# Reshaping a minibinder against a Bradyrhizobium cupin protein

The target is an (S)-ureidoglycine aminohydrolase cupin domain-containing protein from Bradyrhizobium, and the binder has 67 residues.

Target sequence: MTPVVLKAPVNLPSDSLDSISPVSRPVGEPVSIMRSKVAFHSATDETNVGVWECSPGRWLRQVAEAEFCTFLSGRCTFTPDGGPAVVLEAGDSIYFHANTNGEWNVIEPLRKAYVILPGARSRV

Starting binder: MIKQKDFTAEQLVELLEKNGQTVKAKFIKKNPEKKTRFINAIIYGGQASGDSLAMRKIARLLRKIIQ

Predicted complex (target, then binder):
């Protein structure tokens, strides 16, 4: 099995991030627009690896899967339910436990490299 | 299963509205030419962004009906 390589994902043109969607649950305006490019999606367990970017805005995150990501550019805060807010910018990494909900505040256009870990939601 | 070209922007809007996804539905109404890029975001990328649990049900449905 050949490894999946993200070549200099910070330098990908935004137009090459083919997928596009607004966030589902914005808080006020502007409404963040997400773009992404999937480098790998596992048919057997739904593991997902790729590059994602998000325009400025506040919005509510609600995700069952665990996720690890490293921010490549931009600046944001994430406030998990129950707080406190954490500041994230280029060079930072975060691990979201399964079922981590909270609020994004994207301050500068944000880009990350990520892996979604569908099997990681269980500790047993 | 049907080809993605045969699943219309209007059908997508109806599916999104039926499932309470009014922001995404408005986006497609305003940008029907972005249907394919949006469907790709939902099938492969939308859940990765931490968007919403409701979109998982939609993503599973779209994976079943679109090639």
């Amino acid at each position: 099995m050949t490894p999946v390589v993200l070549k200099a994902p910070v330098n990908l043109p935004s137009d090459s991030l083919d997928s596009i969607s607004p966030v589902s649950r914005p808080v006020g305006e502007p409404v963040s627009i997400m773009r992404s490019k999937v480098a790998f999606h596992s048919a057997t367990d739904e593991t997902n690896v790729g590059v994602w970017e998000c325009s400025p805005g506040r919005w509510l995150r609600q995700v069952a899967e665990a996720e690890f990501c490293t921010f490549l550019s931009g600046r944001c805060t994430f406030t998990p339910d129950g707080g406190p807010a954490v500041v994230l910018e280029a060079g930072d990494s975060i691990y979201f436990h399964a079922n981590t909900n909270g609020e994004w505040n994207v301050i500068e256009p944000l880009r990350k490299a990520y892996v979604i870990l569908p099997g990681a939601r269980s500790r047993v | 299963m049907i080809k993605q070209k045969d699943f219309t922007a209007e059908q997508l809007v109806e599916l999104l509205e039926k499932n309470g996804q009014t922001v995404k539905a408005k986006f497609i109404k305003k940008n029907p030419e972005k249907k394919t890029r949006f469907i790709n975001a939902i099938i492969y990328g939308g859940q990765a962004s931490g968007d919403s649990l409701a979109m998982r049900k939609i993503a599973r449905l779209l994976r079943k009906i679109i090639q």

The site includes the target's strand from Ser19 to Pro22, the loop after it, strand residues such as Met34 and Trp52, and the loop from Gln62 to Glu65. The binder meets it with helices 2, 3 and 4 and nearby loops.

Every structure and binding effect described here is computed, not measured. Each trial mutates the binder and is compared with the working design, the best so far.

## Trial 1: Lysine 24 to aspartate, alanine 48 to leucine

Is this variant worth pursuing for binding?

Result: No, it is predicted to bind far worse. On helix 2, Lys24 hydrogen-bonds to target Ser21 and the Pro22 backbone; the shorter, acidic aspartate bonds only to target Ser24. Leu48, in a loop, gains packing on target Trp52, but binder Gln21 and Asp51 lose their bonds to target Ser24.

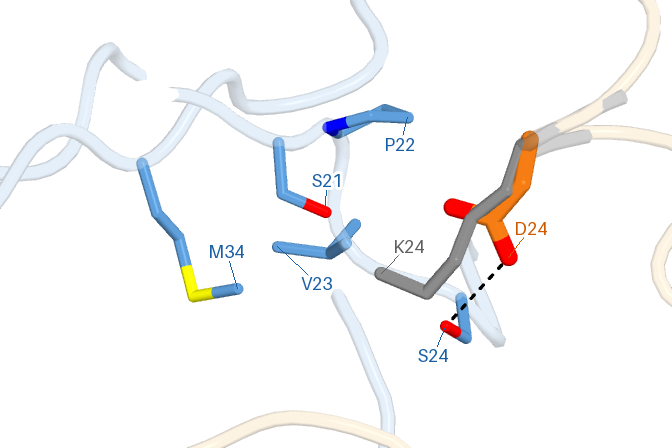
Lysine 24 to aspartate near target Ser21, Pro22 and Ser24, with the old side chain gray, the new one orange and target residues blue. These views use one predicted model apiece and draw its polar contacts as dashes; the discussion ignores those that don't recur across predictions.

## Trial 2: Valine 23 to tyrosine, methionine 55 to leucine

Does this variant bind the target more tightly than the working design?

Result: No, predicted binding is weaker. Val23, on helix 2, rests against target Pro22 and Pro26, whereas tyrosine leaves Pro22 and reaches Val31. Position 55 only grazes the target either way. Binder Gln47 gains contacts, but Gln21 and Asp51 again lose their bonds to target Ser24, possibly because the bulky ring disturbs the fit.

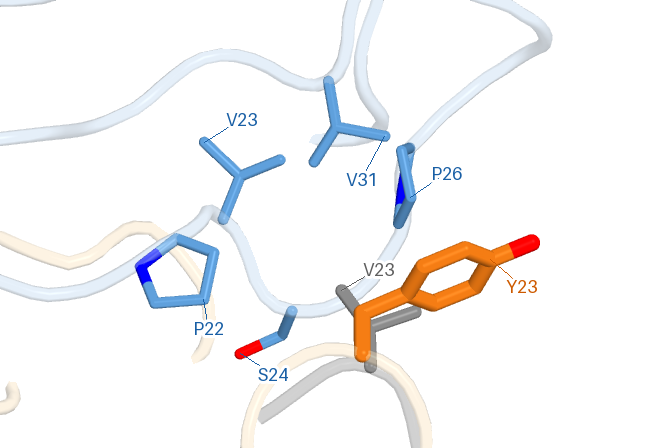
Valine 23 to tyrosine near target Pro22, Pro26 and Val31.

## Trial 3: Leucine 53 to methionine

Does this mutation cost anything in binding?

Result: No, predicted binding roughly holds. Leu53, on helix 4, leans on target Gln62, while methionine finds no stable contact. That packing seems to contribute little, and leucine stays.

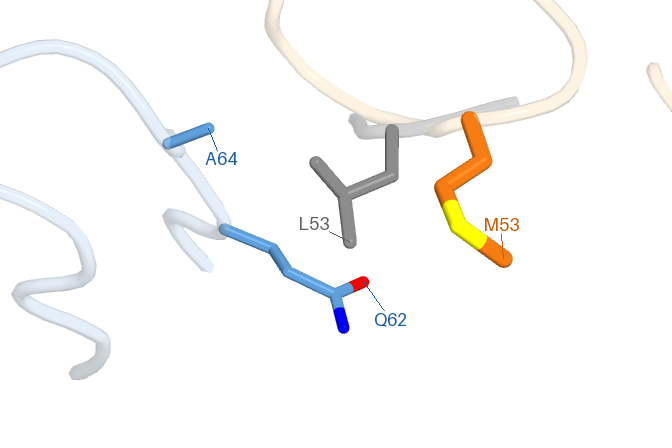
Leucine 53 to methionine near target Gln62 and Ala64.

## Trial 4: Phenylalanine 27 to isoleucine, arginine 37 to valine

If only gains in binding count, does this pair qualify?

Result: It doesn't; predicted binding drops sharply. In the working design, Phe27 on helix 2 covers target Ile20, Pro22 and Ile33, and Arg37 on helix 3 packs against and hydrogen-bonds to target Asp18 and Ile20. With both shortened, the binder cannot be placed reliably, and neither mutation can be singled out.

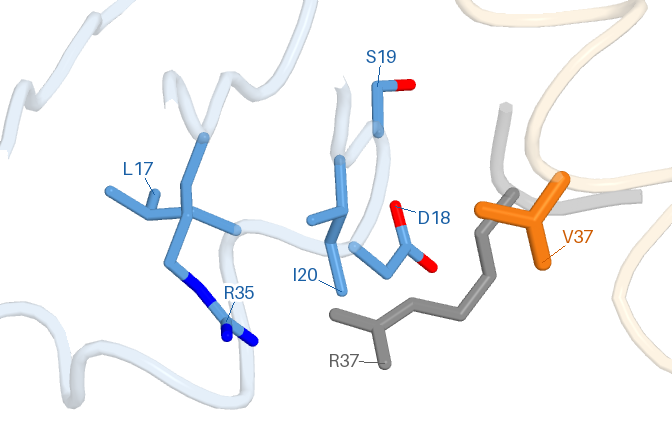
Arginine 37 to valine near target Asp18, Ile20 and Arg35.

## Trial 5: Lysine 24 to aspartate

Is this mutation worth pursuing on its own?

Result: No, it is predicted to bind far worse, and the binder's position is uncertain. This mutation alone is thus enough for a loss like that in trial 1. Aspartate probably cannot replace lysine's long reach and its ability to donate hydrogen bonds to target Ser21 and Pro22.

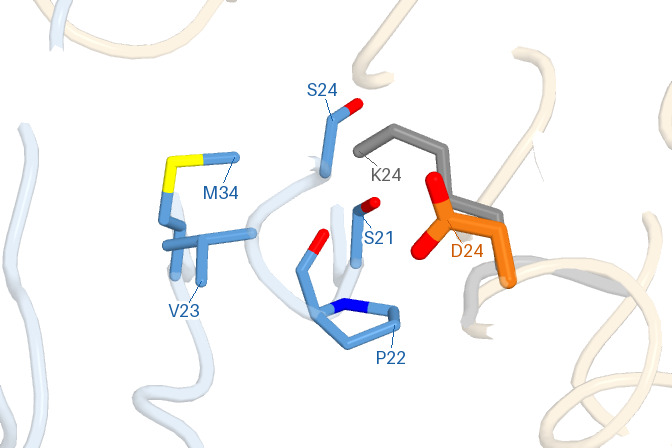
Lysine 24 to aspartate, laid onto the earlier design's pose, near target Ser21, Pro22 and Ser24.

## Trial 6: Phenylalanine 27 to threonine

Does the threonine variant bind more tightly?

Result: No, modelled binding is much weaker. Threonine keeps contact with target Pro22 but gives up Ile20 and Ile33, and binder Lys34 also leaves target Ile20. This greasy patch appears to need more than a small, polar side chain can offer.

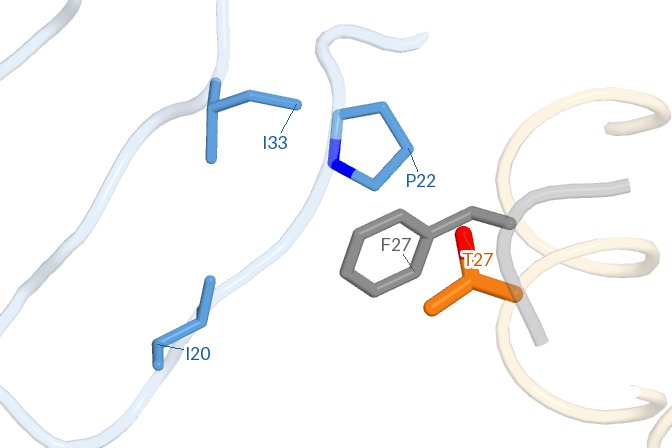
Phenylalanine 27 to threonine near target Ile20, Pro22 and Ile33.

## Trial 7: Phenylalanine 38 to proline

Does proline here cost any binding?

Result: Yes, predicted binding falls. Phe38, on helix 3, lies against target Ser21, while proline only brushes Ile20. Proline also lacks the backbone hydrogen that helices rely on, so it may distort the helix.

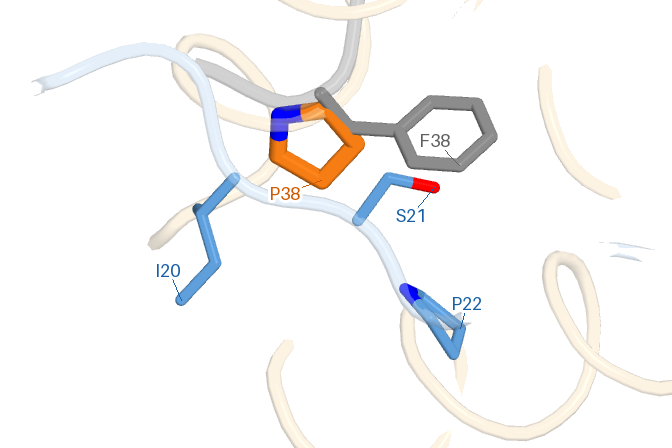
Phenylalanine 38 to proline near target Ile20, Ser21 and Pro22.

## Trial 8: Phenylalanine 38 to tryptophan, serine 49 to isoleucine

With room only for improvements, does this pair qualify?

Result: It doesn't; computed binding goes down. Tryptophan keeps the packing on target Ser21 and adds a hydrogen bond to the Ile20 backbone, but loop residue 49 loses its contact with target Trp52. The binder shifts: its Gln47 gains contacts around target Trp52, while its Arg37 loses the bond to target Asp18. Either mutation could be responsible.

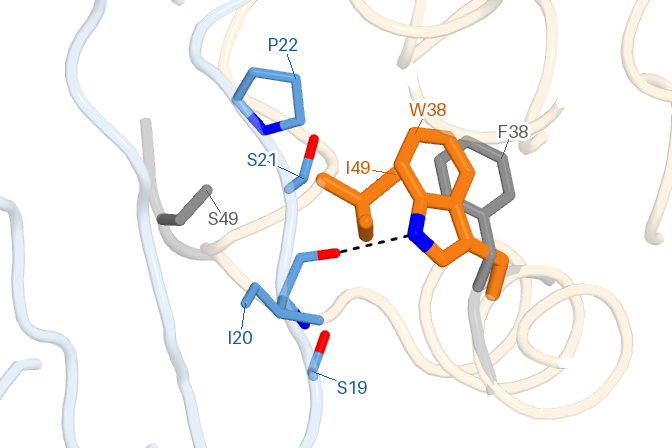
Serine 49 to isoleucine and phenylalanine 38 to tryptophan near target Ser19 to Pro22, with the old binder laid onto the new pose.

## Trial 9: Arginine 37 to lysine, arginine 56 to lysine

Is the double lysine variant worth pursuing?

Result: Yes, it is predicted to bind better. Lys37 keeps arginine's packing on target Asp18 and Ile20 and still sits near the like charge of Arg35, but drops the bond to the Asp18 backbone, which binder Asn40 now contacts. On helix 4, Arg56 packs against target Ala64 and forms a salt bridge with Glu65; Lys56 bridges both Glu46 and Glu65. Binder Ser52 also engages target Val63 and Ala64.

The slimmer lysines may let the helices settle more closely, though their shares cannot be separated. Both enter the working design.

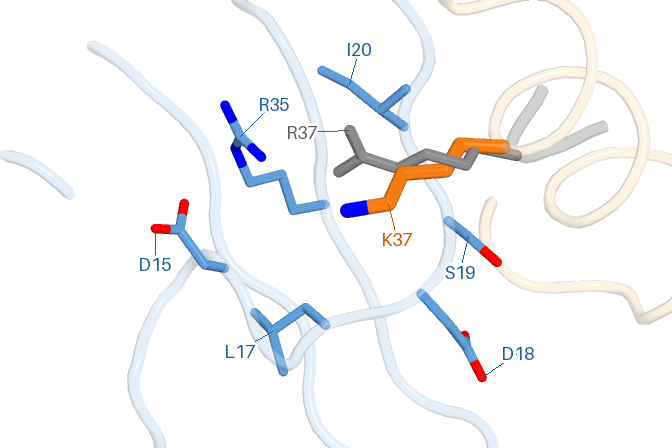
Arginine 37 to lysine near target Asp18, Ile20 and Arg35.

## Trial 10: Phenylalanine 38 to tryptophan

Does tryptophan alone make the new working design bind more tightly?

Result: No, predicted binding is far weaker. The larger ring keeps target Ser21, reaches Pro22 and bonds to the Ile20 backbone. Despite further gains elsewhere, binder Lys24 loses contacts with target Pro22 and Ser24, and Phe27 leaves target Ile33. Tryptophan may crowd helix 2, although the contacts do not explain so large a drop.

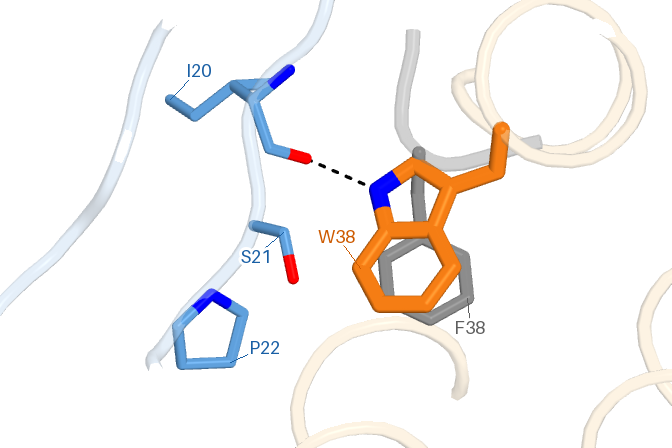
Phenylalanine 38 to tryptophan near target Ile20, Ser21 and Pro22.

## Trial 11: Glutamine 47 to phenylalanine

Does this mutation cost any binding?

Result: No, it brings a predicted gain. Gln47, in the loop between helices 3 and 4, only skims target Met34 and Ser36. Phenylalanine packs against target Ser19, Ile20, Ser21 and Met34, probably filling space that suits a flat, nonpolar ring. Binder Ser49 and Leu53 gain backbone hydrogen bonds to target Trp52 and Gln62, respectively, while Lys24, Phe27 and Lys34 each give up some packing. Phe47 joins the working design.

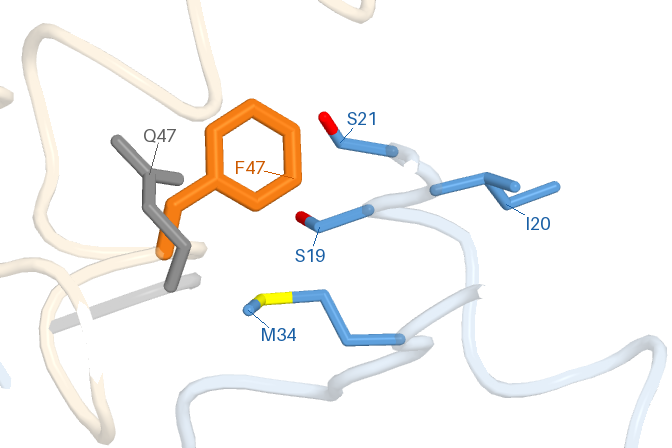
Glutamine 47 to phenylalanine near target Ser19, Ile20, Ser21 and Met34.

## Trial 12: Valine 23 to alanine, alanine 48 to valine

Does this pair qualify as an improvement?

Result: It doesn't; expected binding declines. Ala23 still touches target Pro22 but no longer reaches Pro26. Val48 firms up a glancing contact with target Ile116, yet binder Ser49 trades its packing on target Trp52 for Tyr114, and Gly50 loses its backbone bond to target Gln62. The smaller helix residue, the rearranged loop or both may be the cause.

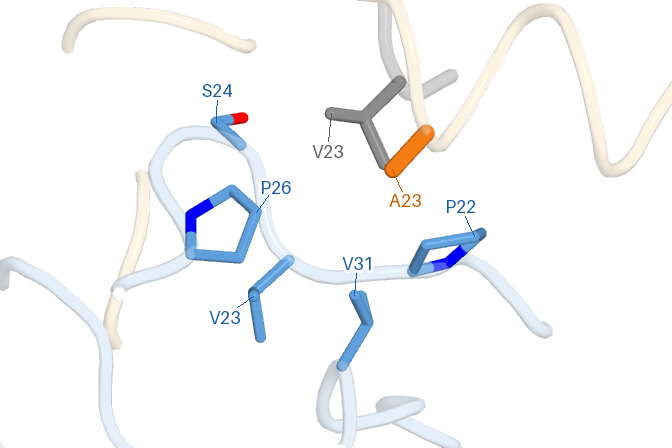
Valine 23 to alanine near target Pro22 and Pro26.

## Trial 13: Serine 52 to phenylalanine

Is this variant worth pursuing?

Result: No, it is predicted to bind far worse. Ser52, on helix 4, nestles against target Val63 and hydrogen-bonds to Gln62, Ala64 and Glu65. Phenylalanine loses all these bonds and lies against target Arg25 and Gln62 instead. This spot seems to need a small, polar side chain.

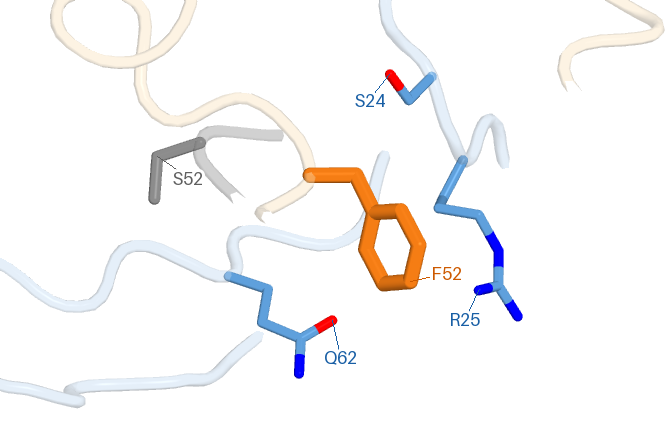
Serine 52 to phenylalanine near target Ser24, Arg25 and Gln62, with the old binder laid onto the new pose.

## Trial 14: Glutamine 21 to asparagine, alanine 41 to histidine

Does this variant bind more tightly?

Result: No, modelled binding is weaker. In the loop before helix 2, the shorter asparagine loses glutamine's hydrogen bond to target Ser24. On helix 3, Ala41 touches target Ser19, whereas histidine packs against Ile20 and Ser21, the very residues that binder Phe47 now loses. The two rings may compete for space, though the lost bond could also matter.

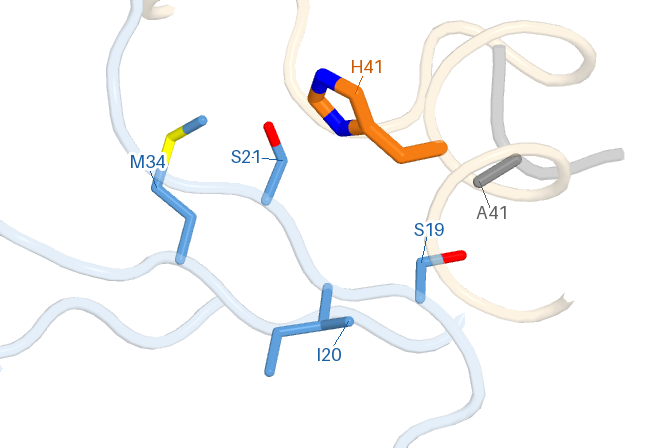
Alanine 41 to histidine near target Ser19, Ile20 and Ser21.

## Trial 15: Aspartate 51 to glutamate

Does the longer side chain cost any binding?

Result: Yes, the predicted loss is large. Loop residue Asp51 only grazes the target in the working design, while glutamate hydrogen-bonds to target Ser24 and packs against Met34. Binder Ser49, however, loses its backbone bond to target Trp52. The extra length may strain the loop, but the contacts alone do not account for the loss.

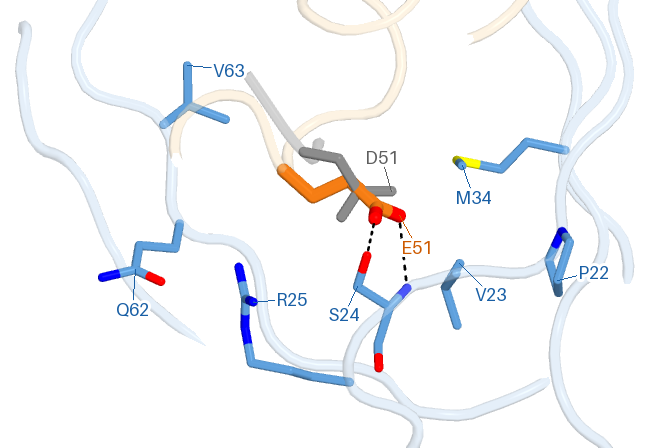
Aspartate 51 to glutamate near target Ser24 and Met34.

## Trial 16: Lysine 24 to leucine, lysine 56 to arginine

If only stronger binders are kept, does this variant qualify?

Result: It doesn't; predicted binding falls steeply. Leucine packs against target Pro22 and Ser24 but cannot make lysine's hydrogen bonds to Ser21 and Pro22. Lys56 pairs only with target Glu65 in the working design; arginine adds Glu46 but approaches the positive Arg121. Binder Ser49 also loses contacts with target Trp52. The outcome fits a need for Lys24 without isolating it.

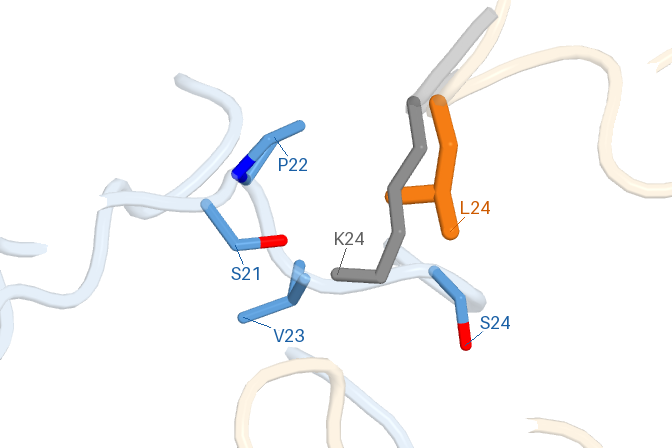
Lysine 24 to leucine near target Ser21, Pro22 and Ser24.

## Trial 17: Phenylalanine 47 to tyrosine, lysine 56 to phenylalanine

Is this pair worth pursuing?

Result: No, it is predicted to bind worse. Tyr47 gives up the packing on target Ser19, Ile20, Ser21 and Met34 and merely brushes Ser36, perhaps because its hydroxyl does not fit. Phe56 trades the salt bridge to target Glu65 for packing on Arg121. Either loss could explain the decline.

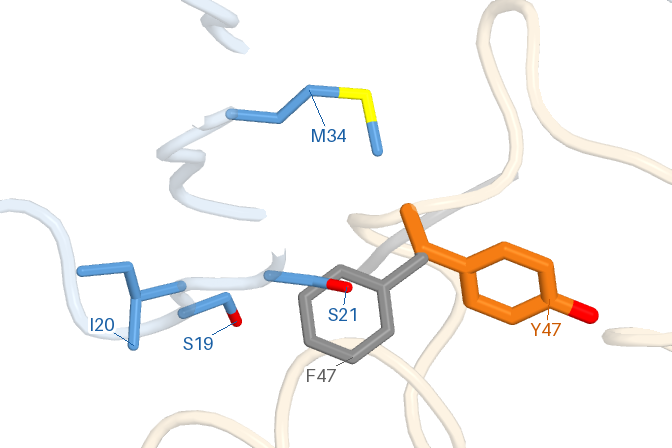
Phenylalanine 47 to tyrosine near target Ser19, Ile20, Ser21 and Met34.

## Trial 18: Valine 23 to isoleucine

Does the isoleucine variant bind more tightly?

Result: No, predicted binding is essentially unchanged. Isoleucine, similarly branched and nonpolar, touches the same target residues, Pro22 and Pro26, though binder Ser52 loses its bond to target Ala64. Valine stays.

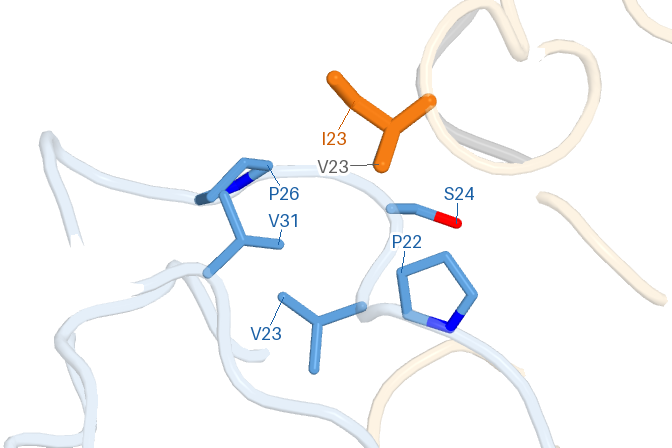
Valine 23 to isoleucine near target Pro22 and Pro26.

## The final design

The best design comes from trial 11 and carries arginine 37 to lysine, glutamine 47 to phenylalanine and arginine 56 to lysine. It is predicted to bind far better than the starting binder, with a confidently modelled interface.

Final binder: MIKQKDFTAEQLVELLEKNGQTVKAKFIKKNPEKKTKFINAIIYGGFASGDSLAMKKIARLLRKIIQ

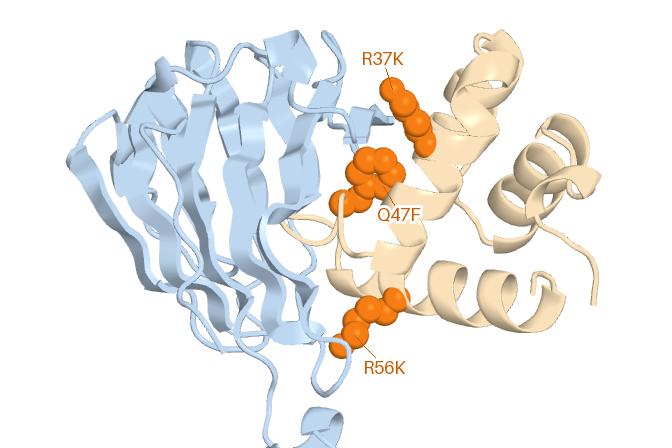
The final complex, with the target pale blue, the binder pale orange and side chains that differ from the start as orange spheres.

## What does this target want from a binder?

The predictions favor nonpolar cover along the target's Ser19 to Pro22 strand, supplied by binder Phe27, Phe38 and Phe47, with a small Ala41 alongside. Valine or isoleucine at binder position 23 suits target Pro22 and Pro26.

They also favor well-placed polar groups: binder Lys24 donating hydrogen bonds to target Ser21 and Pro22, Ser49 beside target Trp52, Glu67 and Lys112, and Ser52 against the target's Gln62 to Glu65 loop. Lysines at binder positions 37 and 56 are favored as a pair, with Lys56 bridging to target Glu65.

In the binder, the predictions argue against aspartate at 24, threonine at 27, proline or tryptophan at 38, glutamate at 51 and phenylalanine at 52. A larger side chain can add contacts of its own and still lower predicted binding, so each mutation is best judged together with what its neighbors lose.